Design review of a minibinder against a Bacteroidales DUF86 domain-containing protein

The starting design is a 76-residue helical minibinder that lays its first and third helices against a mostly helical face of its target, a DUF86 domain-containing protein from Bacteroidales.

Target: MYDTEIIRSSLLKVEIAIDRILERSETIHSSDDFLSTPTGVERMESICMLLIAIGESIKRVDKATDKQLLSQYPEIDWKGVMGMRDIIAHHYFDIDADVVFDVMKNNLPAVKETIDKMITKLFNI

Starting design: GPKSLFEFVSLFFRLLERNQNRLPRAELRRRAEDLFYETGAELFPELAREKGVSLERVLAFRDMLARAYLDVFVDN

Binder helix 1 runs from target A89 past I52, E56 and R60 to K13. Helix 3 crosses target M49 and A53, while helix 2, the following loop and the start of helix 3 gather around target F93. All structures and binding outcomes here are computed predictions, with no experiment behind them.

1. With R14D/N21R, predicted binding rises sharply over the starting design. On helix 1, binder R14 sits beside the like charge of target R60, whereas D14 forms a salt bridge with it. Binder N21 only grazes target E5, while R21 pairs with target D3. Both mutations plausibly improve the charge match, though their shares cannot be separated, and both are carried forward.

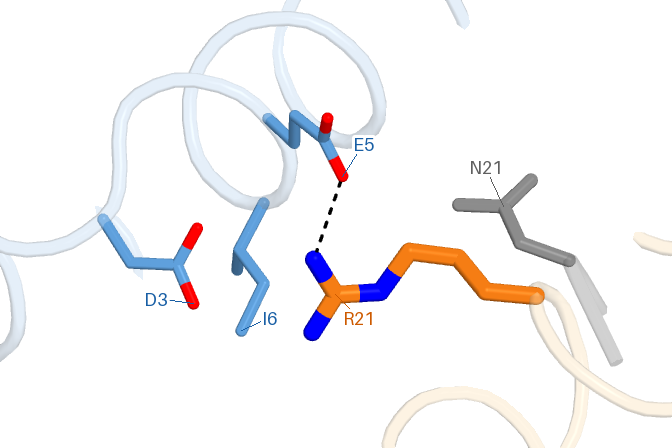
N21R near target D3, E5 and I6, with the old side chain gray, the new one orange and target residues blue. In every panel, a dashed line is a polar contact in that particular model; the discussion ignores those that don't recur across predictions.

2. Following V9L/F73S, modelled affinity falls far below that of the best design so far. Binder V9 rests on target I52 and E56, and binder F73, on helix 3, against target K13 and A53. This candidate cannot be placed reliably, so crowding by leucine and lost nonpolar cover with serine are only possibilities.

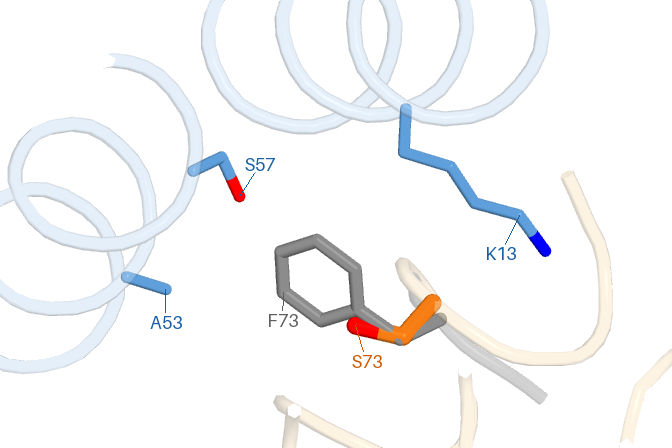
F73S overlaid on the earlier pose, with target K13, A53 and S57.

3. For predicted binding, F6T/R57W is highly detrimental. Binder F6 spans target R85, D86, A89 and H90, of which threonine keeps only R85. On helix 3, W57 lies against target Y92 and F93 but gives up arginine's salt bridge to target E45. Either mutation could be responsible.

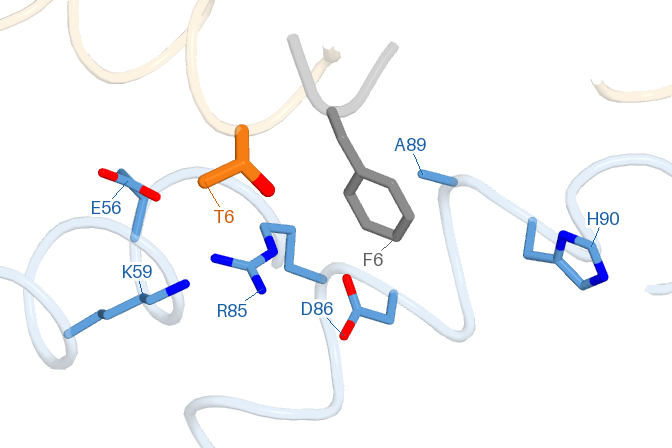
F6T beside target R85, D86, A89 and H90.

4. Taken as a pair, F13L/F61I appears to strongly disfavor binding in the model. Binder F13 covers target A53, E56 and R60, while leucine reaches only E56. At binder position 61, isoleucine keeps target F93 and meets E45 but loses M49 and Y92. The smaller side chains probably cannot replace the rings' broad surfaces.

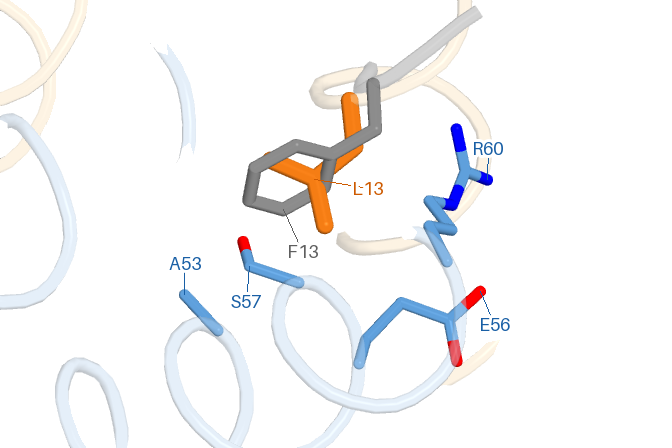
F13L with target A53, E56, S57 and R60.

5. Given L5G, computed binding drops steeply. Binder L5 leans on target A89 near the start of helix 1, and the glycine candidate has no dependable placement. Glycine removes the nonpolar side chain and may also loosen the helix.

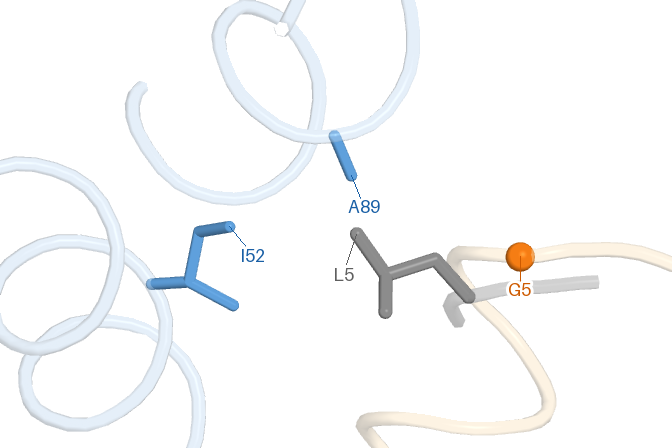
L5G overlaid on the earlier pose, with target I52 and A89.

6. After F13K/Y69E, expected affinity decreases greatly. Binder F13 and Y69 both cover target A53, and Y69 also lies on target M49 and hydrogen-bonds to its backbone. The new arrangement is too uncertain to read, but putting charges on this largely nonpolar patch is likely to be costly.

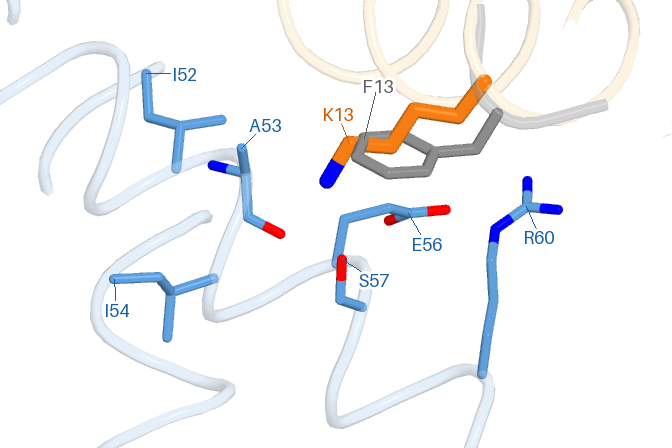
F13K overlaid on the earlier pose, with target A53, E56 and R60.

7. For modelled binding, L5P is very harmful. Proline scarcely reaches target A89, where leucine sits snugly. It also lacks a backbone amide hydrogen, so altered helix geometry may add to the lost packing.

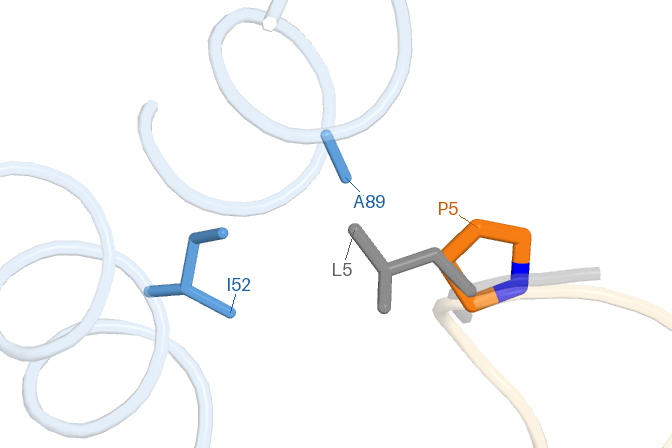
L5P next to target I52 and A89.

8. Together, F73I/N76T appears to weaken predicted binding. Binder I73 still touches target K13 and A53, but the backbone hydrogen bond to K13 disappears. At the binder's tail, T76 meets target I16 just as asparagine does. This points toward position 73, although neither mutation is tested alone.

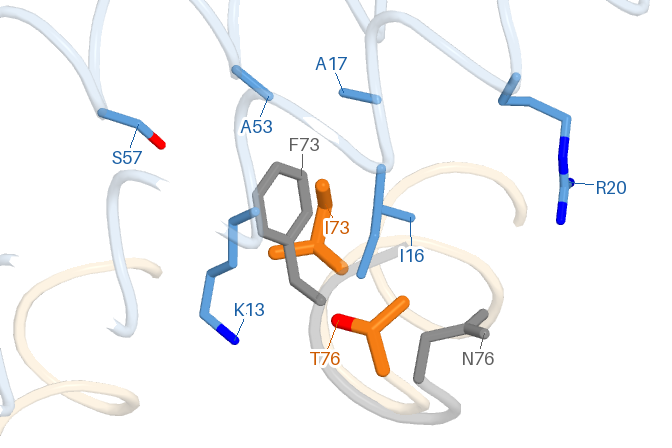
F73I/N76T with target K13, I16, A17 and A53.

9. With K51R, computed binding stays about level. Either side chain reaches from binder helix 2 to hydrogen-bond with the backbone of target H90 and lie along F93. The two long, positive residues seem interchangeable here, and binder K51 stays.

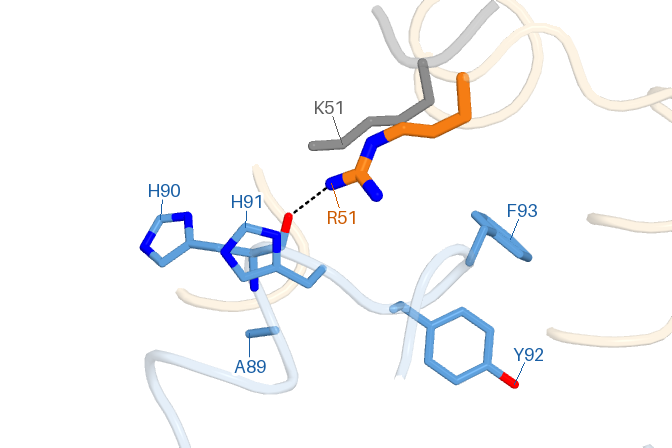
K51R alongside target H90, Y92 and F93.

10. Following A68I, predicted affinity increases over the best design so far. Binder A68, on helix 3, hardly reaches target S46 and L50, whereas isoleucine packs against both. The larger nonpolar side chain probably fills spare room, and it is carried forward.

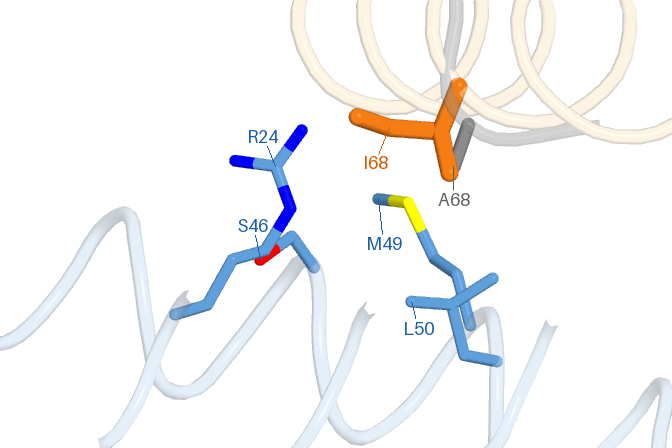
A68I facing target S46, M49 and L50.

11. For expected binding, F61Y/F73Y is severely detrimental. Binder Y61 keeps the contacts with target M49, Y92 and F93. In the best design so far, binder F73 reaches target I16, A17 and L50 as well as K13 and A53, but tyrosine retains only the last two. An added hydroxyl may be poorly accommodated at either site.

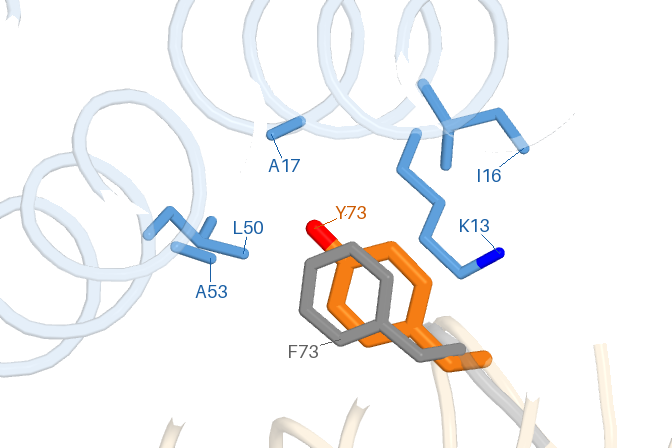
F73Y among target K13, I16, A17, L50 and A53.

12. Taken on its own, L16I appears roughly neutral for predicted binding. Binder L16, on helix 1, rests against target K13, which isoleucine only brushes. That contact seems to matter little, and leucine is retained.

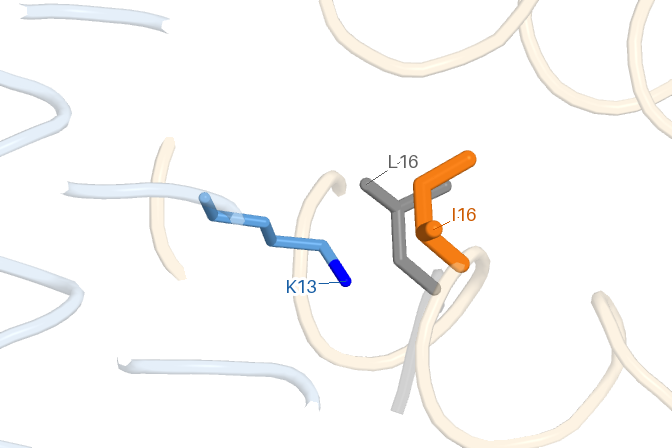
Binder L16I beside target K13.

13. Given L5W/V9Q, modelled binding drops sharply. Despite its size, binder W5 only skims target I52 and A89, while binder Q9 loses target E56 and most of its contact with I52. This stretch of helix 1 may need compact nonpolar side chains.

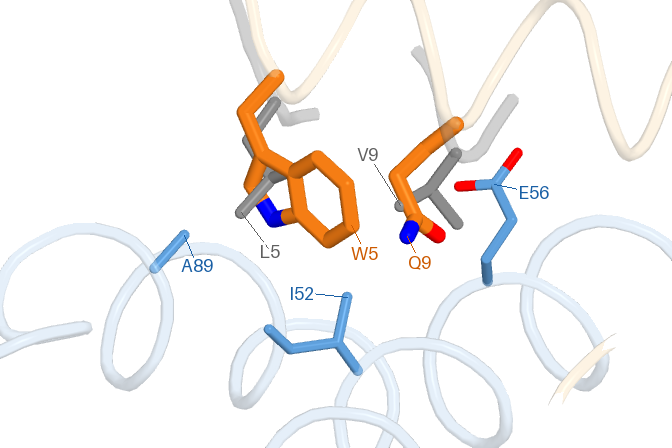
L5W/V9Q with target I52, E56 and A89.

14. After F6A/L65M, computed affinity increases. Binder position 6 trades ring packing on target R85 and D86 for a backbone hydrogen bond to R85, while binder M65 touches target M49 as leucine does. Binder S10 also gains a hydrogen bond to target R85, and binder L5 reaches target Y92. Alanine may let helix 1 settle better, but the gain belongs to the pair, and both are carried forward.

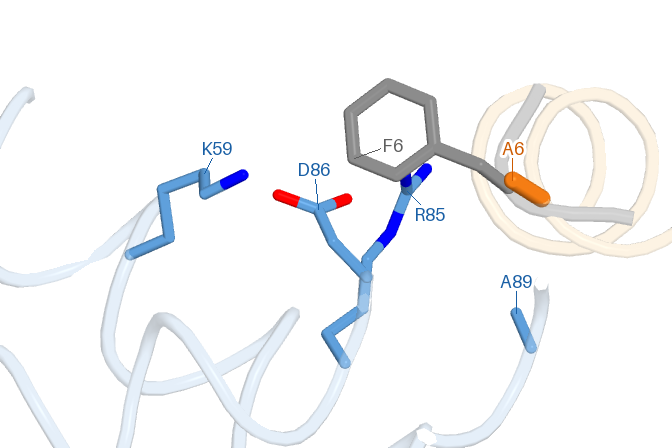
F6A near target K59, R85, D86 and A89.

15. For predicted binding, R57L is strongly detrimental. Leucine preserves the contact with target F93 but cannot form the salt bridge to E45, and more distant bridges to target D3 and R20 also vanish. Tryptophan at this position loses the same E45 pairing, which suggests that nonpolar contact cannot replace the charge.

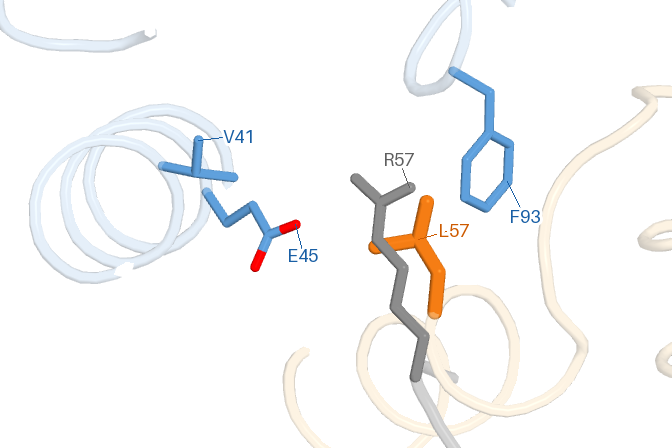
R57L with target V41, E45 and F93.

16. In combination, F13S/F73Y appears to disfavor modelled binding heavily. Binder S13 still meets target E56 and R60 but leaves A53, as leucine at this position does. Binder Y73 keeps the contacts with target K13 and A53. The missing ring at position 13 is the more visible cause, though the tyrosine may contribute.

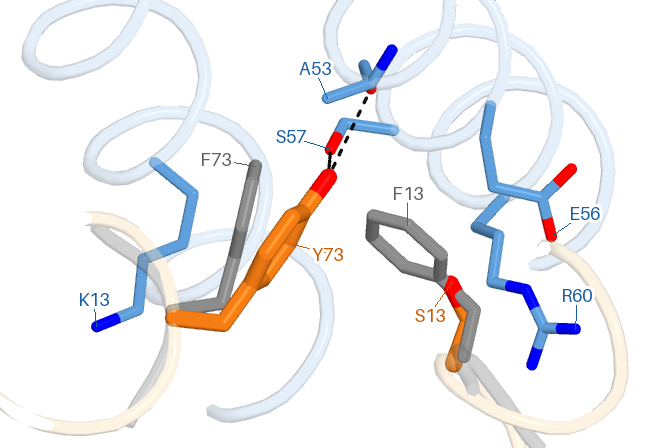
F13S/F73Y with target K13, A53, E56 and R60.

17. With Y69A, expected binding drops far below the best design so far. Alanine loses the hydrogen bond to the backbone of target M49 and the packing on A53, leaving only a glancing touch on M49. Binder F61 and M64 also lose hold of that methionine, so the tyrosine probably helps seat helix 3.

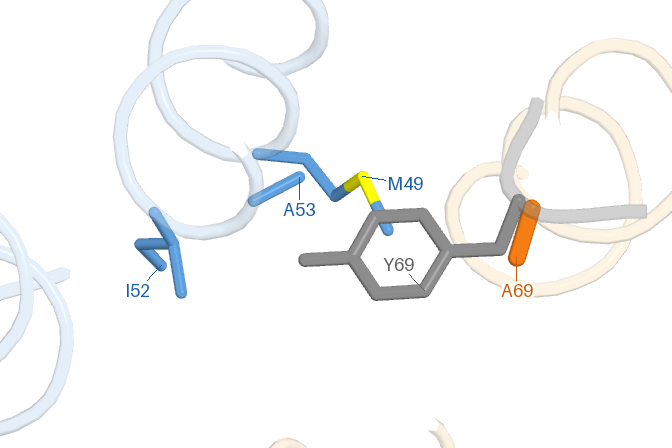
Y69A opposite target M49, I52 and A53.

The best design overall is candidate 14, which carries F6A/R14D/N21R/L65M/A68I. Its interface is modelled with confidence, and it is predicted to bind far better than the start.

Final design: GPKSLAEFVSLFFDLLERNQRRLPRAELRRRAEDLFYETGAELFPELAREKGVSLERVLAFRDMMARIYLDVFVDN

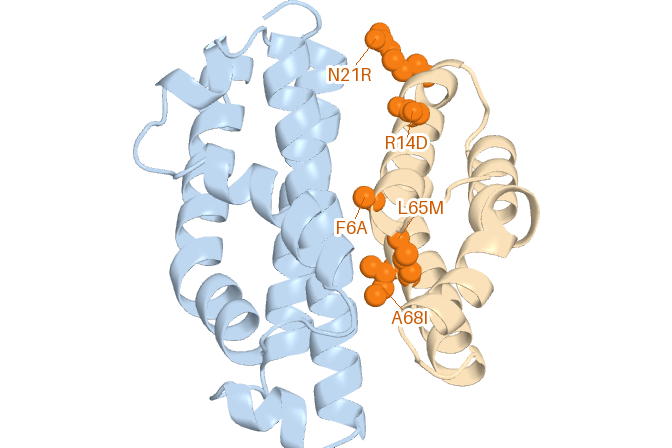
The final complex, with the target pale blue, the binder pale orange and side chains that differ from the start as orange spheres.

The predictions favor a nonpolar, largely aromatic center on the binder: Y69 over target M49 and A53, F13 and F73 flanking target A53, and F61 against target M49, Y92 and F93. Of these rings, only Y69 is tested alone. Binder position 68 favors isoleucine over alanine against target S46 and L50, and helix 1 does best with L5 and probably V9. Binder position 6 needs no ring, at least alongside M65, while positions 16 and 51 tolerate conservative swaps.

Around that center, the predictions favor complementary charges, with binder R57 facing target E45, binder D14 facing target R60 and binder R21 facing target D3. They argue against shrinking the central rings or making them more polar, placing glycine or proline at binder position 5, and exchanging the charge of binder R57 for nonpolar bulk.